# An antibody Fv against a phage gp6-like head-tail connector protein

## The starting design

The target was a phage gp6-like head-tail connector protein, and the binder an antibody Fv, numbered here sequentially along each chain. No binding was measured, and every structure and effect described is a computed prediction.

Target: MWYPAKVTTAATAEPVTLDDVKRRLRVDFADEDVDIELMIASARDHAEKYCNVLFAEQTVELKCDCWGDLARLPVAPVSSVTSIAYVDTDGATQTLAADAYEQRLEGLEPAIVLAYGKQWPAIRSGSRITVTAVAGYEEAPPAVKHALLLFIADAYGTRENSKVDDWTALDALLCNFRRG

Starting design: VH: QVQLTESGPGLVAPSQSLSITCTVSGFSLSDYDIHWVRQPPGKGLEWLVVILEDGKAFYNSALKSRLSISKDNSKSQVFLKMNSLQTDDTAMYYCARLRGRHYWGQGTTLTVSS VL: DIELTQSPATLSVTPGDSVSLSCRASQSVFFFLHWYQQKSHESPRLLIKYIKYSMSGIPSRFSGSGSGTDFTLSINSVETEDFGMYFCQQSADGTYTFGGGTKLEIK

The predicted pose of the binder on its target:
Amino acid sequence: MWYPAKVTTAATAEPVTLDDVKRRLRVDFADEDVDIELMIASARDHAEKYCNVLFAEQTVELKCDCWGDLARLPVAPVSSVTSIAYVDTDGATQTLAADAYEQRLEGLEPAIVLAYGKQWPAIRSGSRITVTAVAGYEEAPPAVKHALLLFIADAYGTRENSKVDDWTALDALLCNFRRG
Amino acid sequence: QVQLTESGPGLVAPSQSLSITCTVSGFSLSDYDIHWVRQPPGKGLEWLVVILEDGKAFYNSALKSRLSISKDNSKSQVFLKMNSLQTDDTAMYYCARLRGRHYWGQGTTLTVSS
Amino acid sequence: DIELTQSPATLSVTPGDSVSLSCRASQSVFFFLHWYQQKSHESPRLLIKYIKYSMSGIPSRFSGSGSGTDFTLSINSVETEDFGMYFCQQSADGTYTFGGGTKLEIK
Repeated sequence: MWYPAKVTTAATAEPVTLDDVKRRLRVDFADEDVDIELMIASARDHAEKYCNVLFAEQTVELKCDCWGDLARLPVAPVSSVTSIAYVDTDGATQTLAADAYEQRLEGLEPAIVLAYGKQWPAIRSGSRITVTAVAGYEEAPPAVKHALLLFIADAYGTRENSKVDDWTALDALLCNFRRG
Repeated sequence: QVQLTESGPGLVAPSQSLSITCTVSGFSLSDYDIHWVRQPPGKGLEWLVVILEDGKAFYNSALKSRLSISKDNSKSQVFLKMNSLQTDDTAMYYCARLRGRHYWGQGTTLTVSS
Repeated sequence: DIELTQSPATLSVTPGDSVSLSCRASQSVFFFLHWYQQKSHESPRLLIKYIKYSMSGIPSRFSGSGSGTDFTLSINSVETEDFGMYFCQQSADGTYTFGGGTKLEIK
């Protein structure tokens, strides 16, 4: 079973910039910059929860209970797995050799599988396996950027009173990026 | 510095009308929405109405028939009117700016009593 | 027409306890859910905007979480200055609805 992911290196950029949003809103003053930045972060977080996908690239630490959990990583997309650490039966932290596993990171179903002819090492009962990975889109898909911009523009223009139909349309734009 | 100050009659008889004024400073009413919120003694907050920078207004649906809002941008004043006052309209009335950083006035008490 | 239901209505605790205040919306408010604190004889004060983003000057012991219809304000290690009323507020539909409030009081 997977535990909640820990961000070890935060994303340096949101999928859409403050300037992009202000241009869409036709706002040329700075008084609301902080609120708009919170709206950008909130909209990204909503889209990430709706899609079960990270739309900003970051380094994460992922913990699980057993080797079998690696068959489906808890975050997507994953561009690389940096390391896999475990606690051996003597209680020492070890790094799994990179030739012991294959990274199957294409698409939204990233997996780590045992390499041909290799074995998973024994781990201390009750310990956790730690996967360090680079996860999230380096550049969010253009359709996701567009959906975020439309959502923010609609919420701003209606004083956050968007209709239920508008919310349904946003979710429909995002559904093609959902990880099941 | 951003400030909002409410002023009103204090005591009003039932069935009469209320007019209360919010005077703002430190920002322009042509740039910001102003909200009215009330709080009966010992009870929670009840949102009443917002007037947008362009003069459009949205009302609490339960109170819409009794409320009207207007403003004078040149005087930096927002006016709330409420008709057919009842004793349960007794409350503290606040005006607030709730877009961006939130600013609240100190409130003005309205008592509806014979 | 969005209703916010806060629970419990009153929460009696000793300073140092950690607590959670619940807010449930009658329909989704997405991320347009905010938390206010109101101390006796004061105007409401915004603590947290958009579910989880603390305002400037708010102690780190306050945190928000939730999504859609179910939201939580958490206070780790309550201090004596934290006693008062807490309201959730939504801004998703152009009307601004407040919850009925949770009173946090000393046990």

The light chain lay across the target's helices. Its CDR-L1 residues Phe30, Phe31 and Phe32 covered target Ser42, Ala43, His46, Phe151, Ala155 and Trp167. Light-chain Tyr50 and Tyr53 sat around target Leu38, with Tyr50 hydrogen-bonded to target Asp35, while light-chain Lys49 and Lys52 formed salt bridges with target Asp35 and Asp45, respectively.

The heavy chain met the target's loops. Its Tyr32 hydrogen-bonded to target Asp31, its Arg99 paired with target Glu32, and its Asp33 and Leu52 engaged target Arg159. Each variant was built on, and compared with, the best design so far, called the incumbent.

## CDR-L3 and the heavy-chain loops

The predicted effect on affinity of light-chain Ser91 to Asp with Ala92 to Pro was severely detrimental. Ser91 had lacked a steady contact and Ala92 had only grazed target Ser162 and Trp167, yet the variant could not be placed reliably. Proline may have distorted the loop, though its role was not isolated.

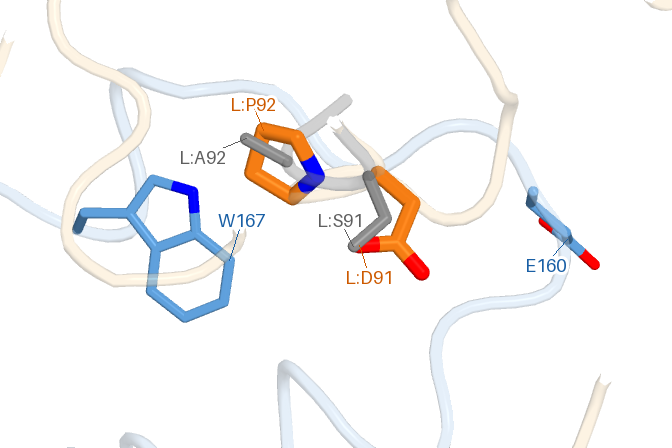
Light-chain Ser91 to Asp and Ala92 to Pro near target Glu160 and Trp167, with old side chains gray, new ones orange and target residues blue. In every panel, a dashed line is a polar contact in that particular model; the description keeps to bonds found in a majority of the models.

Upon heavy-chain Ser30 to Thr, Asp31 to Arg and Leu52 to Tyr, the modelled complex formed more readily. Thr30 made no steady contact, but Arg31 reached target Phe29. Tyr52 kept the leucine's packing against target Arg159 and added a hydrogen bond to the target Thr158 backbone. Heavy-chain Asp54 also gained a salt bridge with Arg159, and light-chain Asp93 a backbone bond with target Asn161. The credit could not be divided, and all three substitutions entered the incumbent.

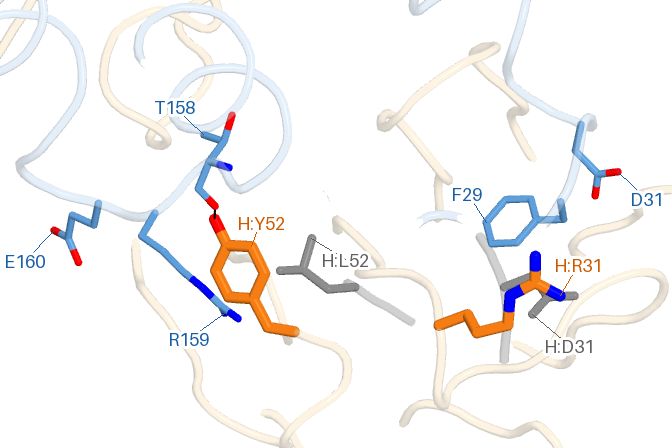
Heavy-chain Leu52 to Tyr and Asp31 to Arg, with target Phe29, Asp31, Thr158 and Arg159.

## The helical face and the Arg159 loop

Light-chain Phe30 to Tyr with Ser91 to Met appeared to leave predicted affinity lower. Tyr30 stayed against target His46 and Trp167 and bonded to the backbone of target Trp167 and Thr168, but lost target Val164. Met91 gave up a backbone hydrogen bond to target Lys163, and the bond to target Asn161 also vanished. The new hydrogen bonds apparently did not repay these losses.

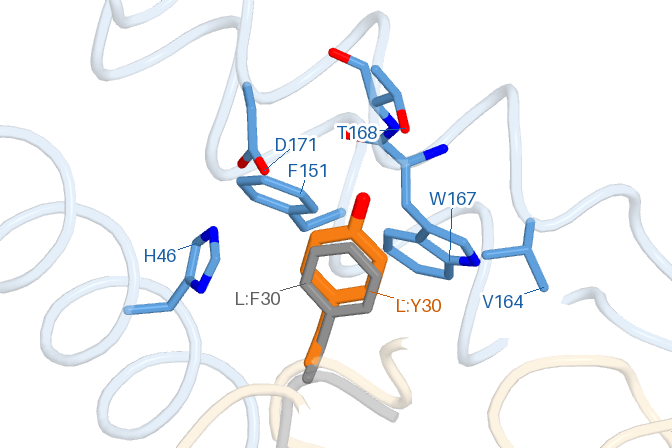
Light-chain Phe30 to Tyr, with target His46, Val164, Trp167 and Thr168.

The variant combining heavy-chain Tyr52 to Ile and light-chain Lys52 to Glu had lower computed affinity than the incumbent. Isoleucine, with neither ring nor hydroxyl, merely brushed target Thr158, and heavy-chain Asp54 lost its salt bridge. Glu52 placed a negative charge beside target Asp45. Either lost packing or repulsion could have been responsible.

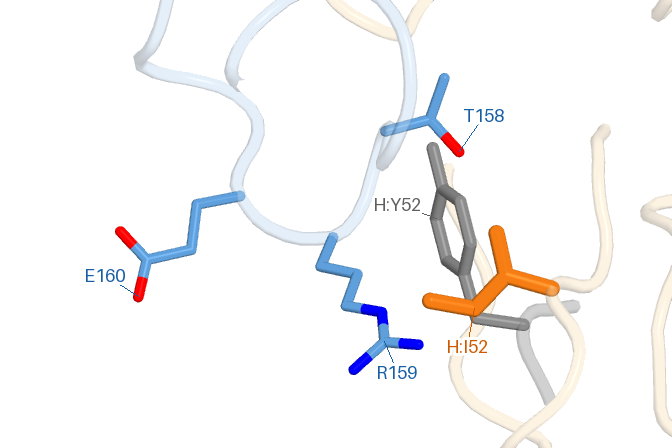
Heavy-chain Tyr52 to Ile, with target Thr158, Arg159 and Glu160.

For heavy-chain Tyr32 to Ser with light-chain Phe31 to His and Tyr50 to Ile, the expected effect on affinity was strongly detrimental. No dependable binding mode emerged. The original rings had covered target Glu32, the patch around target Ala43, and target Leu38 and Met39, respectively. Disturbing these sites together, along with Tyr50's bond to target Asp35, probably removed too much support.

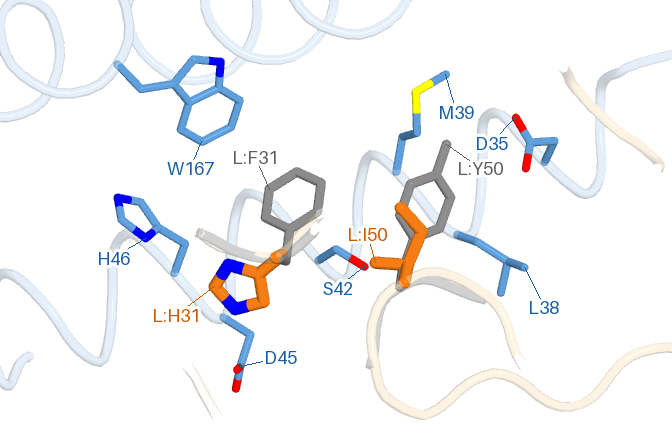
Light-chain Phe31 to His and Tyr50 to Ile, overlaid on the earlier pose, with target Asp35, Leu38, Met39, Ser42 and His46.

With light-chain Tyr53 to Phe alone, the complex was predicted to form less readily. The ring kept target Leu38 and added target Ala41 and Ser42, while the distant backbone bond to target Asn161 disappeared. The local contacts did not explain the decline, since the deleted hydroxyl had no evident partner.

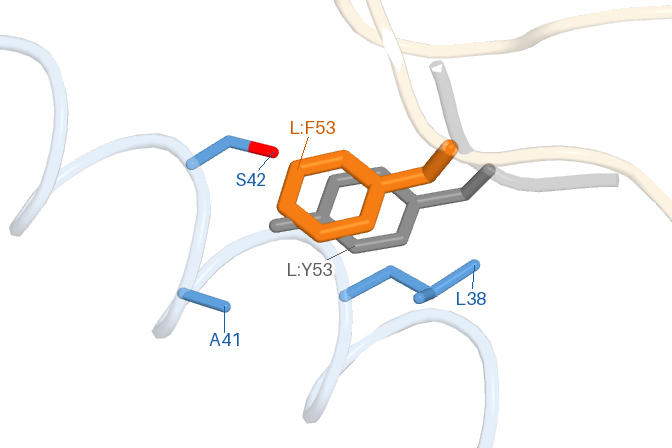
Light-chain Tyr53 to Phe, with target Leu38, Ala41 and Ser42.

Heavy-chain Phe58 to Thr with light-chain Phe30 to His seemed to lower modelled affinity. Thr58 retained target Glu160 but lost Arg159. His30 retained target His46 and Trp167 but, like tyrosine before it, lost Val164. That hydrophobic patch may have preferred a nonpolar ring, though neither replacement at light-chain position 30 was tested alone.

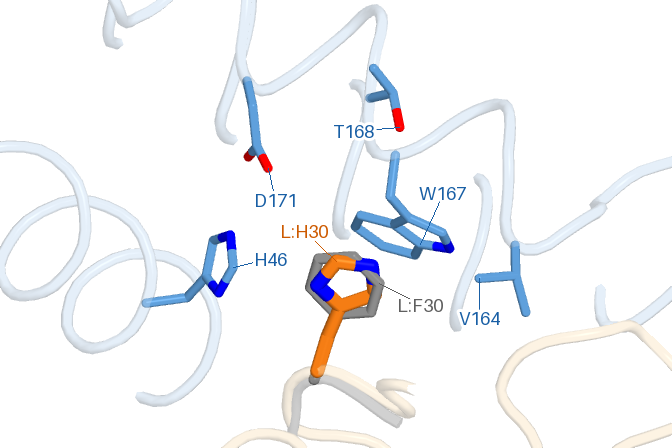
Light-chain Phe30 to His, with target His46, Val164 and Trp167.

## Around target Trp167

The variant carrying only light-chain Ala92 to Glu fell below the incumbent in predicted affinity. Alanine had lightly touched target Lys163 and Val164, whereas glutamate hydrogen-bonded to target Trp167. However, the bond to target Asn161 was lost, and heavy-chain Arg99 came near the like charge of target Arg159. The larger, charged residue may have shifted the fit.

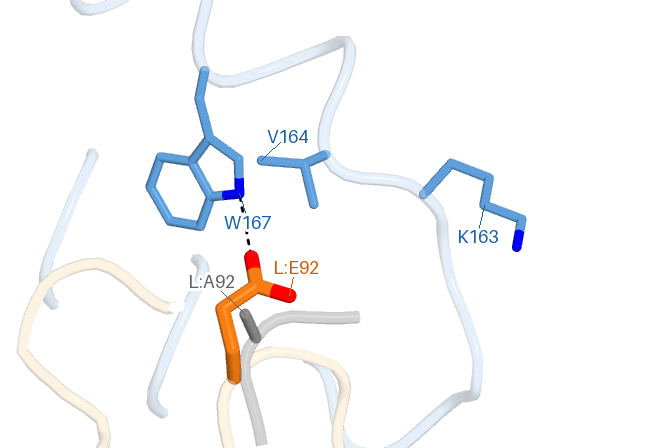
Light-chain Ala92 to Glu, with target Lys163, Val164 and Trp167.

The computed effect on affinity of light-chain Phe31 to Leu with Phe32 to Tyr was highly detrimental, leaving no credible pose. Phe31 had rested on target Ser42, Ala43, His46 and Trp167, and Phe32 on target Ala155, Lys163 and Trp167. Leucine may have covered too little surface, or the new hydroxyl may have fitted poorly.

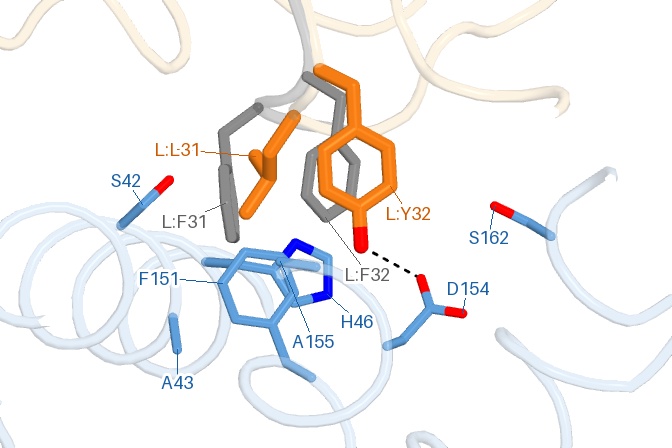
Light-chain Phe31 to Leu and Phe32 to Tyr, with target Ser42, Ala43, His46 and Ala155.

After heavy-chain Glu53 to Trp and light-chain Phe31 to Trp, the modelled complex formed less readily. Trp53 surrendered a salt bridge to target Arg159, and heavy-chain Asp54 lost its own. Trp31 kept most of the phenylalanine's contacts, trading target Trp167 for Phe151. The lost charge pairing was a plausible cause, although the bulkier light-chain ring could have contributed.

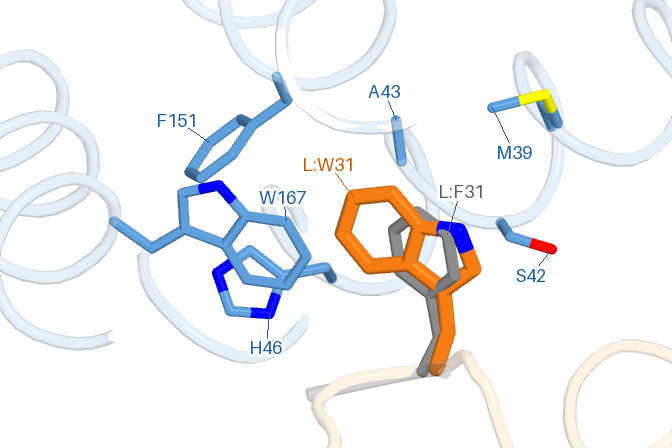
Light-chain Phe31 to Trp, with target Ser42, Ala43, His46, Phe151 and Trp167.

## The CDR-H2 and CDR-L2 tyrosines

Heavy-chain Tyr52 to Phe with light-chain Tyr53 to Leu appeared to leave predicted affinity far lower. The variant found no reliable position on the target. Phenylalanine lacked the hydroxyl for bonding to the target Thr158 backbone, and leucine removed the ring lying on target Leu38. Both may have mattered.

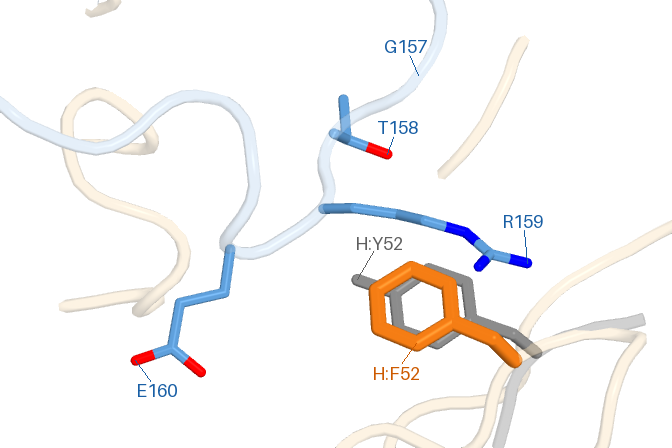
Heavy-chain Tyr52 to Phe, with target Gly157, Thr158, Arg159 and Glu160.

Against the incumbent, the variant with heavy-chain Tyr52 to Met and light-chain Tyr50 to Ser had much lower expected affinity. Its pose was also uncertain. Methionine could not reproduce the tyrosine's bond to target Thr158, and serine was probably too short to reach target Asp35 while covering Leu38 and Met39.

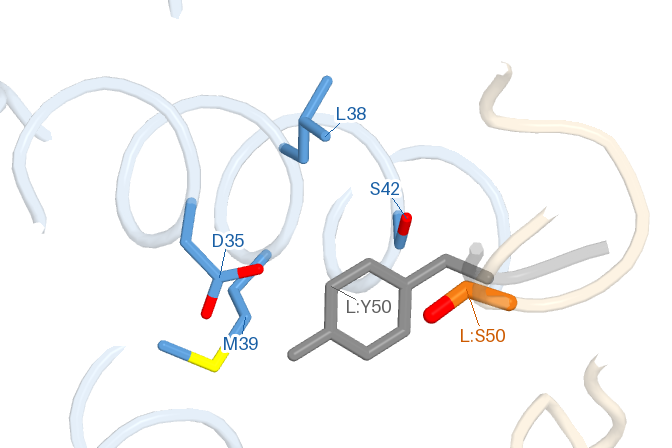
Light-chain Tyr50 to Ser, overlaid on the earlier pose, with target Asp35, Leu38, Met39 and Ser42.

## The light-chain loops

For light-chain Phe32 to Leu with Gly94 to Ser, the predicted effect on affinity was beneficial. Leu32 kept target Ala155 but released Lys163 and Trp167, and light-chain Phe31 now reached Ala155 too. Where glycine had skimmed the target loop, Ser94 hydrogen-bonded to the target Glu160 backbone. The bond to target Asn161 disappeared again, so it was apparently dispensable. Both substitutions were carried forward, their separate contributions unknown.

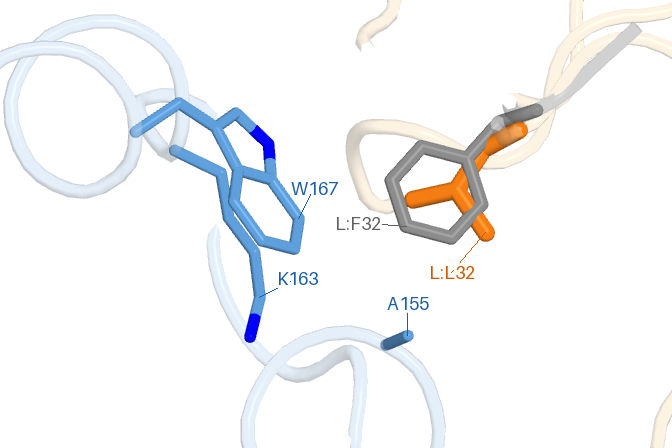
Light-chain Phe32 to Leu, with target Ala155, Lys163 and Trp167.

Upon light-chain Leu32 to Val and Tyr50 to Trp, the computed complex formed less readily. Val32 still met target Ala155. Trp50 preserved the hydrogen bond to target Asp35 and the packing on Leu38, Met39 and Ser42, and extended to Ala155. With so much retained, the contacts offered no clear explanation.

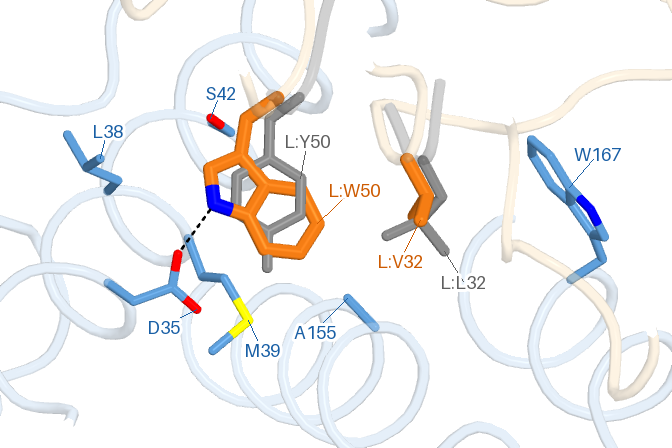
Light-chain Tyr50 to Trp and Leu32 to Val, with target Asp35, Leu38, Met39 and Ala155.

Light-chain Gln27 to Leu seemed to leave predicted affinity about where it was. Neither side chain held a steady target contact, although light-chain Phe31 slipped off target Ala155. The incumbent kept its glutamine.

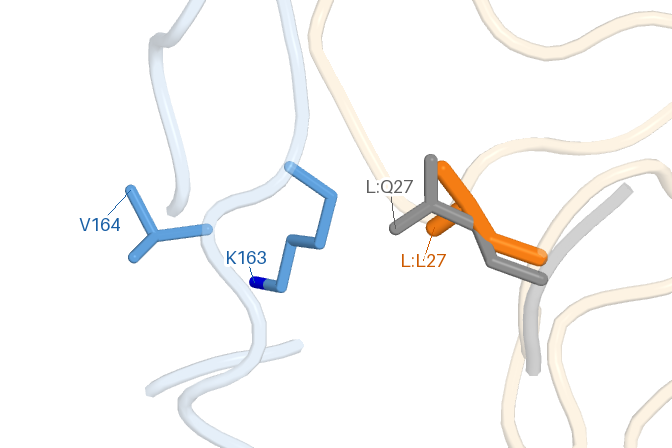
Light-chain Gln27 to Leu, with target Lys163 and Val164.

The variant with light-chain Lys52 to Ser, Ser91 to Asp and Ala92 to Glu had lower modelled affinity than the incumbent. Ser52 lost the salt bridge to target Asp45, and Asp91 found no partner. Glu92 lay against target Trp167 but close to target Asp154. Making the binder more negative probably suited this acidic neighborhood poorly.

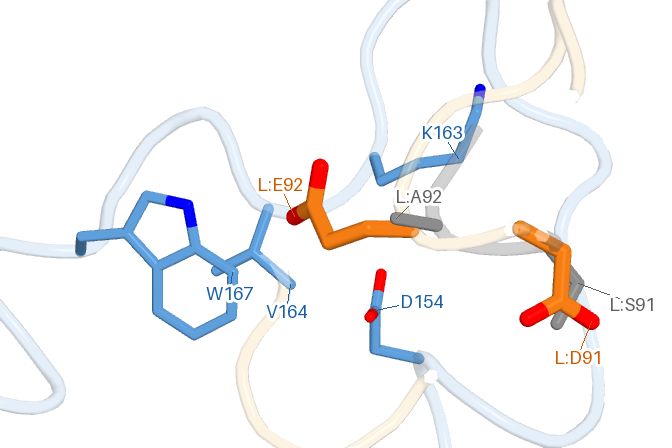
Light-chain Ala92 to Glu and Ser91 to Asp, with target Asp154, Lys163 and Trp167.

The expected effect on affinity of light-chain Asp93 to Tyr was beneficial. Aspartate had rested against target Asn161, whereas tyrosine spread over target Val164, Asp165 and Trp167, and light-chain Ala92 also settled against Trp167. This substitution earned the gain alone, probably by burying hydrophobic surface and removing a negative charge near an acidic loop. It was retained.

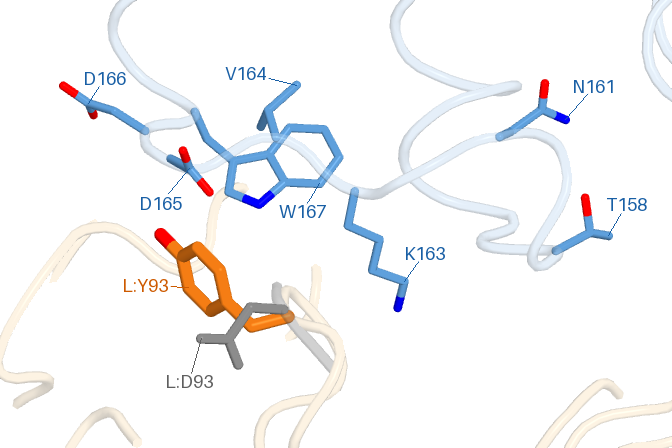
Light-chain Asp93 to Tyr, with target Asn161, Val164, Asp165 and Trp167.

## The interface as a whole

That variant was the best overall, with a confidently modelled interface and far higher predicted affinity than the start. It carried heavy-chain Thr30, Arg31 and Tyr52, and light-chain Leu32, Tyr93 and Ser94.

Final design: VH: QVQLTESGPGLVAPSQSLSITCTVSGFSLTRYDIHWVRQPPGKGLEWLVVIYEDGKAFYNSALKSRLSISKDNSKSQVFLKMNSLQTDDTAMYYCARLRGRHYWGQGTTLTVSS VL: DIELTQSPATLSVTPGDSVSLSCRASQSVFFLLHWYQQKSHESPRLLIKYIKYSMSGIPSRFSGSGSGTDFTLSINSVETEDFGMYFCQQSAYSTYTFGGGTKLEIK

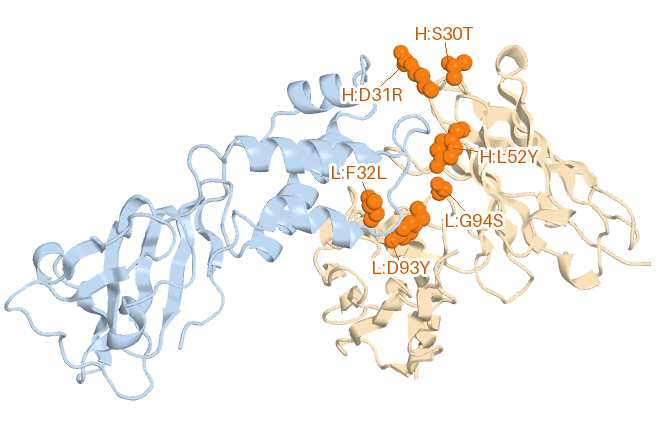
The final complex, with the target pale blue, the binder pale orange and side chains differing from the start as orange spheres.

The predictions favored hydrophobic cover from target Ala43 and His46 across to Ala155, Val164 and Trp167. This came from light-chain Phe30 and Phe31, a leucine at 32, a small residue at 92 and a tyrosine at 93. They also favored light-chain Tyr50 and Tyr53 over target Leu38, with light-chain Lys49 and Lys52 answering target Asp35 and Asp45.

On the heavy chain, Arg31 covered target Phe29, while Tyr32 and Arg99 held target Glu32. Tyrosine was the preferred residue at heavy-chain 52, although neither it nor light-chain Ser94 kept a clear contact in the final model.

The predictions argued against adding acidic residues at light-chain 52, 91 or 92, and against replacing light-chain Phe30, Phe31, Tyr50 or Tyr53, even conservatively. Most of that evidence came from combined substitutions, with the firmest cases being to keep light-chain Tyr53, avoid Glu92 and use Tyr93.